# Refining a helical minibinder against an ArsR-type protein

The starting design is a 63-residue minibinder that lays its second and third helices against an HTH ArsR-type domain-containing protein from the Bacteroidota/Chlorobiota group.

Target sequence: MAKKNTDKNKKLVAFFKAIAHPTRMSIVQLLMEQEQLTVNTICEKLDLEQSLTSHHLAGMRKSGLLTSKRNGKNIYYMLGSPKIKDILGSIKELL

Starting design: PLTEAEFRELRRAKARVERSGADADLAADTRVFLRLVPKARGSRRSRRVMRDALEFLMRRYQQ

Predicted structure:
């Protein structure tokens, strides 16, 4: 197998790991409802510790599931692309 | 909705994932599920099959 195909497989597995966690799916649900949120707002809405939430957000960003932007003192997280939003929405509806 | 060929493809991918040991090429079957997810919503039978497949995959990846 070519090196390029191995990289695609790793990205697909990472993508599934990012969505196959109850906390991460809850974060996805919030971001489908509100286009962007800070870590503090996510923690508040889900009643989570900041360190745990930051861990999930970092992993989800690394996989491409989320992206982030700095705006002033805050970092805002959002879903990574329109295609990912459509796929995630379909998965949430099916489950 | 899924075509008959797509539905067969979905069922075969699900069966492969369910039979698979730790070394199975889950990435190929995962790509089938992701490609077909939006269309699987179009009928009750394909929604159920896709839901079962996704739930099985999520349990595998959480371990």

The binder's Thr30, Leu54, Leu57 and Tyr61 gather around target Phe16, while its Arg41, Arg47, Met50 and Arg51 meet target Leu94. Arg41 and Arg47 also form salt bridges with target Glu93.

All structures here are computed, and each change in binding reflects how a prediction model rates the interface, with nothing measured. Each round alters the working design, the best one so far.

## Round 1

Problem: What happens when the binder takes three replacements: arginine 41 to alanine, glutamate 55 to tyrosine and glutamine 62 to valine?

Solution: The variant scores below the starting design and is dropped. Arg41, in a loop, pairs with target Glu93 and touches Ser90 and Leu94. On the third helix, Glu55 rests against target Leu95, and Gln62 hydrogen-bonds to the backbone of target Ala20. Alanine and valine side chains cannot make those polar bonds, but the variant's placement is uncertain and no single replacement can be blamed.

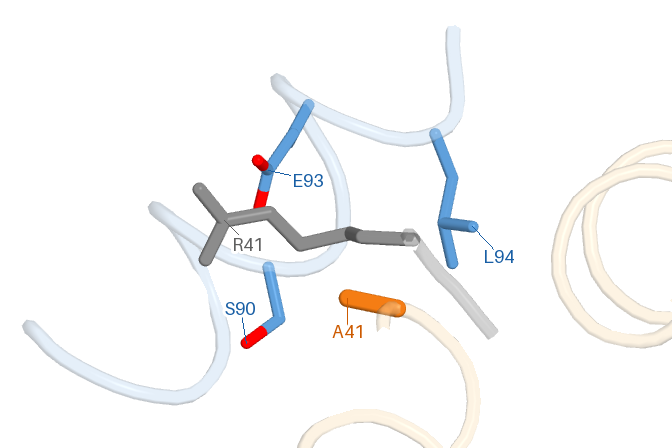
Binder arginine 41 (gray) to alanine (orange), with target Ser90, Glu93 and Leu94 in blue. Each close-up shows one of several predicted models, with close polar atoms joined by dashes; the text goes by what most predictions agree on, which may be fewer bonds.

## Round 2

Problem: How does arginine 51 to isoleucine, on the binder's third helix, fare?

Solution: It is disfavored by the calculation, so Arg51 stays. Arginine packs against target Leu94, and its long, flexible chain may reach that residue more easily than a short, branched one. With no reliable model of the new complex, this is only an inference.

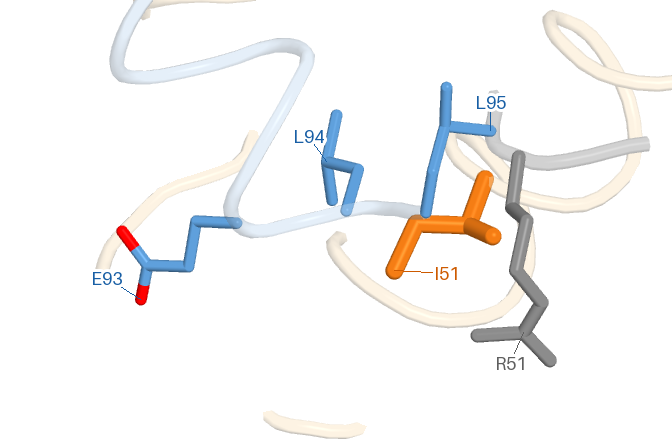
Arginine 51 to isoleucine, overlaid on the earlier pose, near target Glu93, Leu94 and Leu95.

## Round 3

Problem: What follows from leucine 34 to asparagine on the binder's second helix?

Solution: The variant is predicted to bind more weakly and is set aside. Leu34 lies against the ring of target Phe15. Where asparagine would sit is unclear, but its polar amide probably matches that surface less well than leucine does.

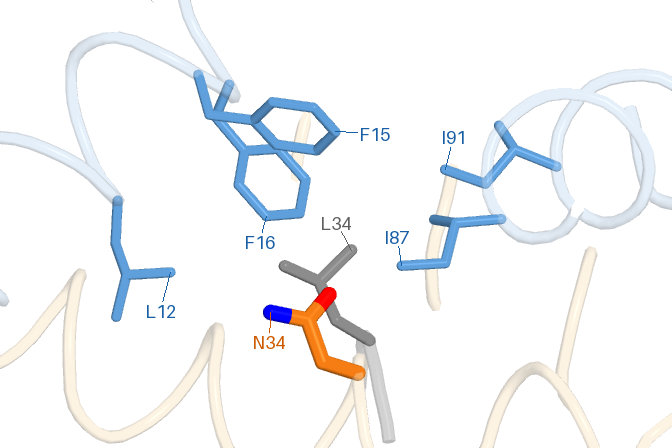
Leucine 34 to asparagine, overlaid on the earlier pose, near target Leu12, Phe15 and Phe16.

## Round 4

Problem: One helical turn along, what does valine 37 to alanine do?

Solution: It underperforms in silico, and valine is retained. Val37 contacts target Ser90 and Ile91. Alanine's lone methyl group may be too short to fill that space, although the prediction offers no dependable arrangement to check.

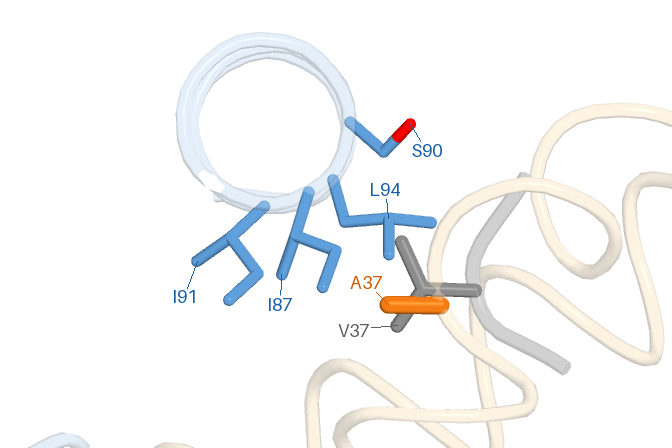
Valine 37 to alanine beside target Ile87, Ser90, Ile91 and Leu94.

## Round 5

Problem: Near the binder's C-terminus, what is the effect of glutamine 62 to alanine?

Solution: The variant scores about level with the working design, which stays as it is. Alanine cannot supply glutamine's side-chain hydrogen bond to the backbone of target Ala20. The new contacts are unresolved, but the result suggests that this bond contributes little.

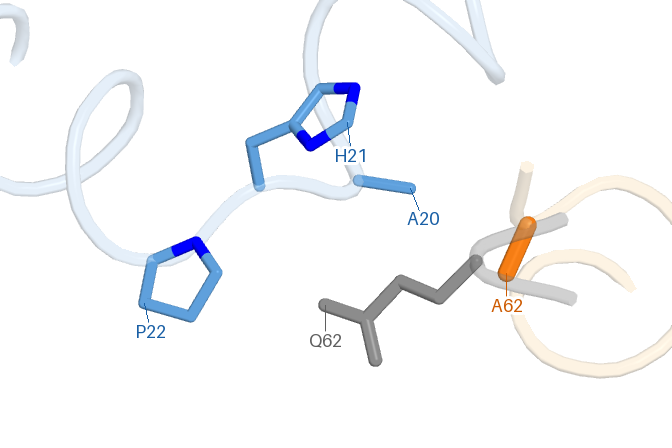
Glutamine 62 to alanine beside target Ala20, His21 and Pro22.

## Round 6

Problem: How does the binder respond to arginine 31 to leucine, methionine 50 to phenylalanine and glutamine 62 to leucine together?

Solution: The combination is disfavored by the calculation and discarded. In the working design, Arg31 grazes target Leu12, Met50 packs against target Leu94, and Gln62 bonds to target Ala20. All three new side chains are hydrophobic, so adding nonpolar surface is apparently not enough. The variant has no trustworthy pose, and the individual effects cannot be separated.

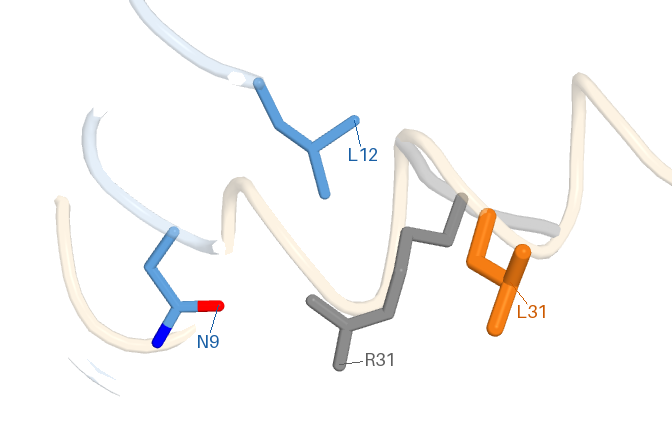
Arginine 31 to leucine, overlaid on the earlier pose, near target Asn9 and Leu12.

## Round 7

Problem: What comes of leucine 54 to arginine, midway along the binder's third helix?

Solution: The variant is predicted to bind more weakly, so leucine remains. Leu54 touches target Phe16 and Ile91, bridging two target helices. The model cannot place the variant with confidence, but burying a charge between these nonpolar residues would probably be costly.

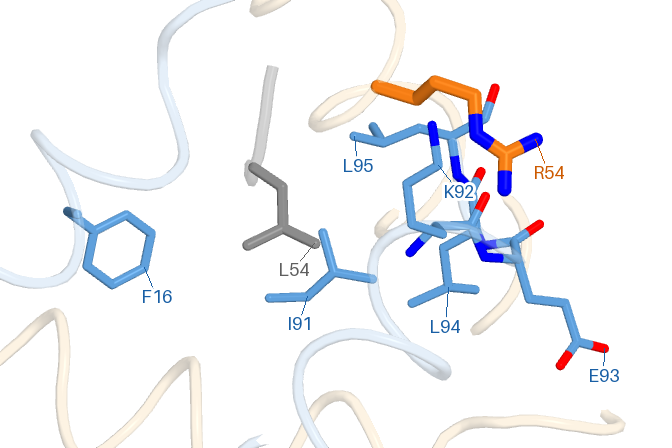
Leucine 54 to arginine, overlaid on the earlier pose, near target Phe16, Ile91, Leu94 and Leu95.

## Round 8

Problem: Back on the binder's second helix, how does valine 37 to asparagine compare?

Solution: It scores below the working design and is not kept. Asparagine is near valine in size but brings an amide to the spot facing target Ser90 and Ile91. Its contacts are uncertain. Taken with the alanine result, the outcome suggests that this position needs some nonpolar bulk.

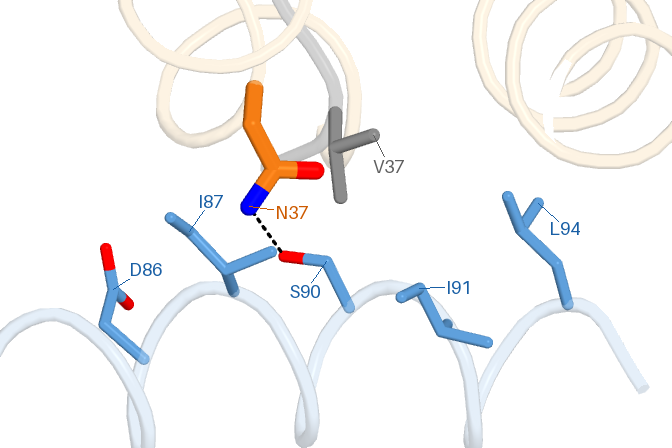
Valine 37 to asparagine beside target Asp86, Ile87, Ser90, Ile91 and Leu94.

## Round 9

Problem: What does leucine 34 to tryptophan do for the binder?

Solution: It underperforms in silico, leaving Leu34 in place against target Phe15. Tryptophan could in principle stack on that ring, but no convincing bound arrangement emerges. Since asparagine also loses here, the site seems sensitive to size and shape as well as polarity.

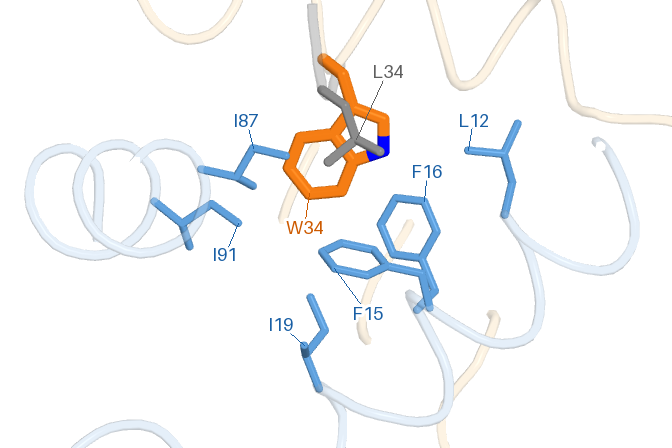
Leucine 34 to tryptophan beside target Phe15, Phe16, Ile19 and Ile87.

## Round 10

Problem: What if the binder combines threonine 30 to tryptophan, leucine 34 to histidine and glutamine 62 to methionine?

Solution: The calculation disfavors the set, and none of it is carried forward. The original residues contact target Phe16, Phe15 and Ala20, respectively. Two new rings might crowd the target's neighboring phenylalanines, but with three changes and an unsettled pose, the cause stays open.

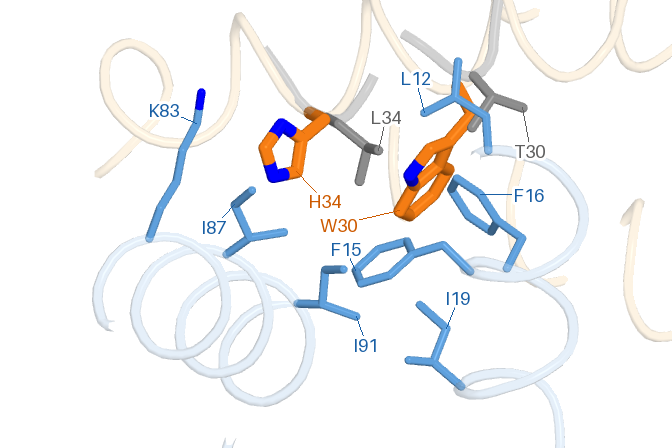
Leucine 34 to histidine and threonine 30 to tryptophan, overlaid on the earlier pose, near target Leu12, Phe15 and Phe16.

## Round 11

Problem: On the binder's third helix, how does methionine 58 to phenylalanine turn out?

Solution: Predicted binding is essentially unchanged, and the working design keeps methionine. Met58 lies against target Ala20 and Leu95. Another large hydrophobic side chain may serve this patch similarly, though the ring's position cannot be established.

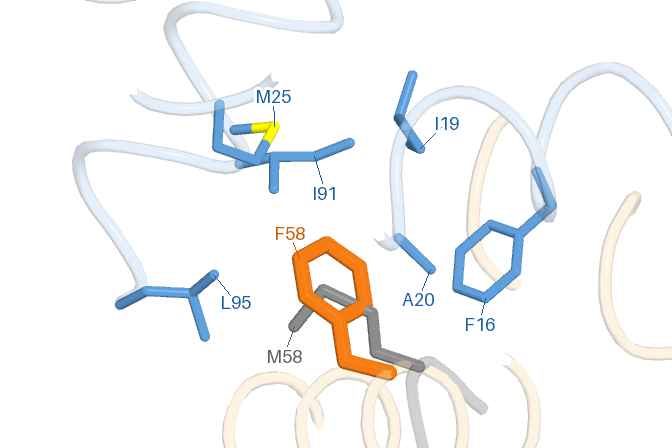
Methionine 58 to phenylalanine beside target Ile19, Ala20 and Leu95.

## Round 12

Problem: Where does valine 37 to leucine leave the binder?

Solution: It performs about equally in silico, so valine stays. Leucine is one carbon larger and preserves the aliphatic character that valine presents to target Ser90 and Ile91. That could explain why it is tolerated where alanine and asparagine are not, although its own contacts are undetermined.

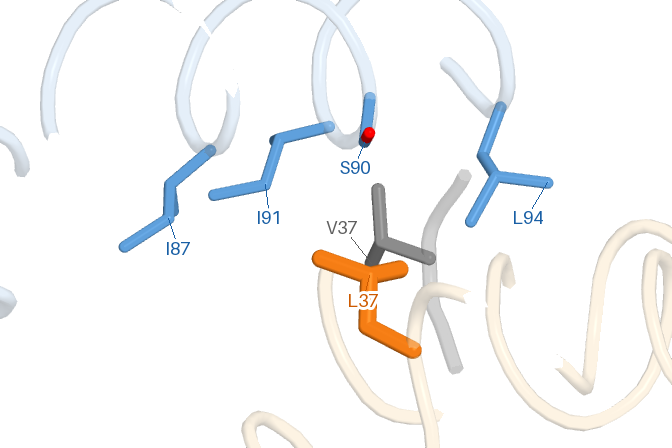
Valine 37 to leucine beside target Ile87, Ser90, Ile91 and Leu94.

## Round 13

Problem: What results from one replacement in each binder helix: leucine 10 to isoleucine, proline 38 to histidine and phenylalanine 56 to aspartate?

Solution: The variant outperforms the working design in silico, and all three replacements are carried forward. Positions 10 and 56 have no consistent target contact before or after, and position 38 only brushes target Ser90 in either form.

The contacts change elsewhere. Binder Phe33 now packs against target Phe16, Ile91 and Leu94, while Arg41 loses its packing with target Glu93 and Leu94, and Arg47 with Leu94. Removing a helical proline might let the second helix settle differently, but this round cannot credit any one replacement.

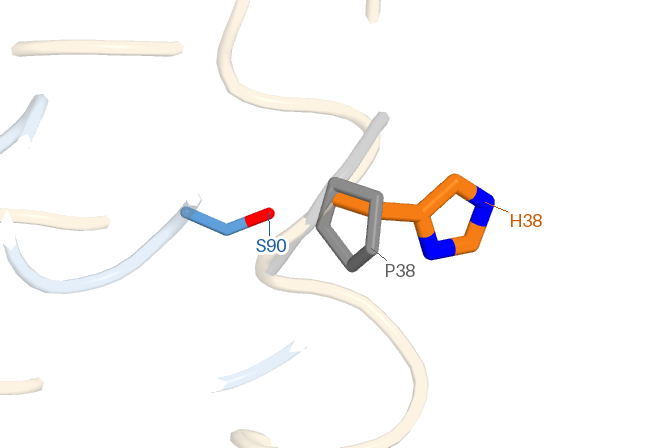
Proline 38 to histidine beside target Ser90.

## Round 14

Problem: What is the effect of threonine 30 to serine on the binder's second helix?

Solution: The variant is predicted to bind far more tightly and becomes the working design. By this stage Thr30 touches target Leu12 and Phe16, and serine keeps both contacts with one methyl group fewer. Binder Met58 regains contact with target Ala20, while binder Ala27, Leu34 and Leu54 lose their packing against target Asn9, Phe15 and Phe16, respectively.

A smaller side chain may let the helix seat more comfortably, but the contacts do not account for so large a gain.

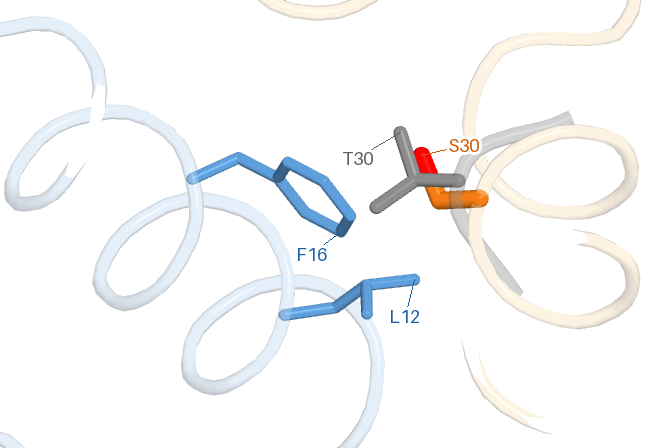
Threonine 30 to serine beside target Leu12 and Phe16.

## Round 15

Problem: How does this working design take valine 37 to tyrosine?

Solution: The variant scores far below it and is rejected. Val37 now rests against target Ser90, and tyrosine's long ring probably overfills that space, though the model gives no firm placement. Together, the replacements at this position point to a preference for a medium-sized aliphatic side chain.

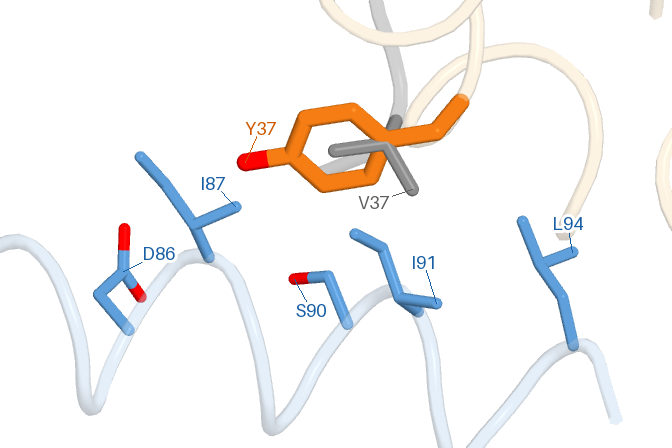
Valine 37 to tyrosine beside target Asp86, Ile87, Ser90, Ile91 and Leu94.

## Round 16

Problem: What happens with aspartate 29 to tyrosine on the binder's second helix?

Solution: It is favored by the calculation and joins the working design. Neither residue makes a lasting contact with the target. Elsewhere, binder Leu34 returns to target Phe15, and Gln62 stops packing against target Ala20 while keeping its hydrogen bond. The effect may be indirect, through the helix itself, as the contacts give no clear explanation.

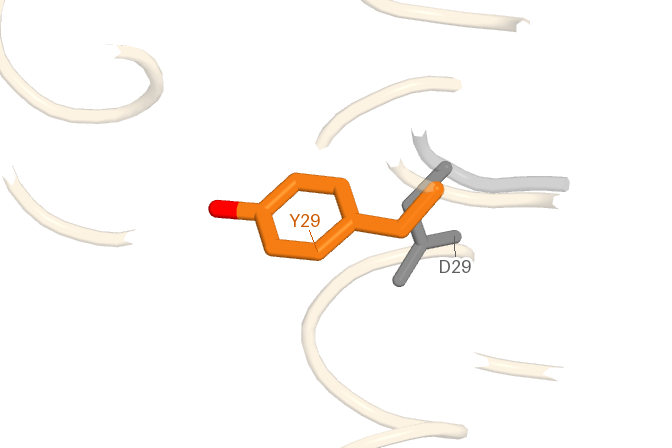
Aspartate 29 to tyrosine, with no target residue near enough to be drawn.

## The resulting design

The best design overall comes from round 16 and is predicted to bind far more tightly than the start. It carries leucine 10 to isoleucine, aspartate 29 to tyrosine, threonine 30 to serine, proline 38 to histidine and phenylalanine 56 to aspartate.

Final design: PLTEAEFREIRRAKARVERSGADADLAAYSRVFLRLVHKARGSRRSRRVMRDALEDLMRRYQQ

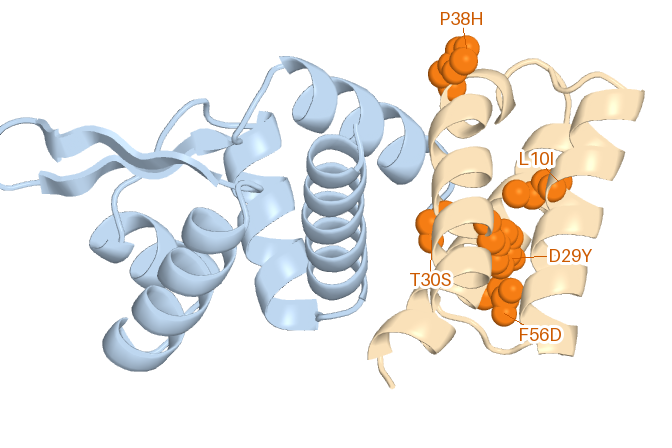
The whole final complex, with the target pale blue, the binder pale orange and the side chains that differ from the start as orange spheres.

## What this target wants from a binder

The predictions favor a largely nonpolar face spanning the target's helices around Phe16 and Leu94. In the confidently modelled final interface, binder Phe33 bridges target Phe16, Ile91 and Leu94. Binder Leu34, Leu57 and Tyr61 also meet Phe16, while binder Met50, Arg51 and Leu54 cover Leu94. At the edges, binder Arg31 hydrogen-bonds to target Asn9, and Gln62 to the backbone of target Ala20, though the latter bond appears dispensable in the starting design.

On the binder, the calculations prefer a small serine at position 30, leucine at 34 and 54, a medium aliphatic residue such as valine or leucine at 37, and arginine over isoleucine at 51. Position 58, which ends up against target Ile19 and Ala20, accepts methionine or phenylalanine in the starting design. Positions without steady contact, such as 29, can matter too.

The predictions argue against asparagine at 34 or 37, arginine at 54, alanine at 37, and large rings such as tryptophan at 34 or tyrosine at 37. At these packed positions, they favor a nonpolar side chain of fitting size over added bulk.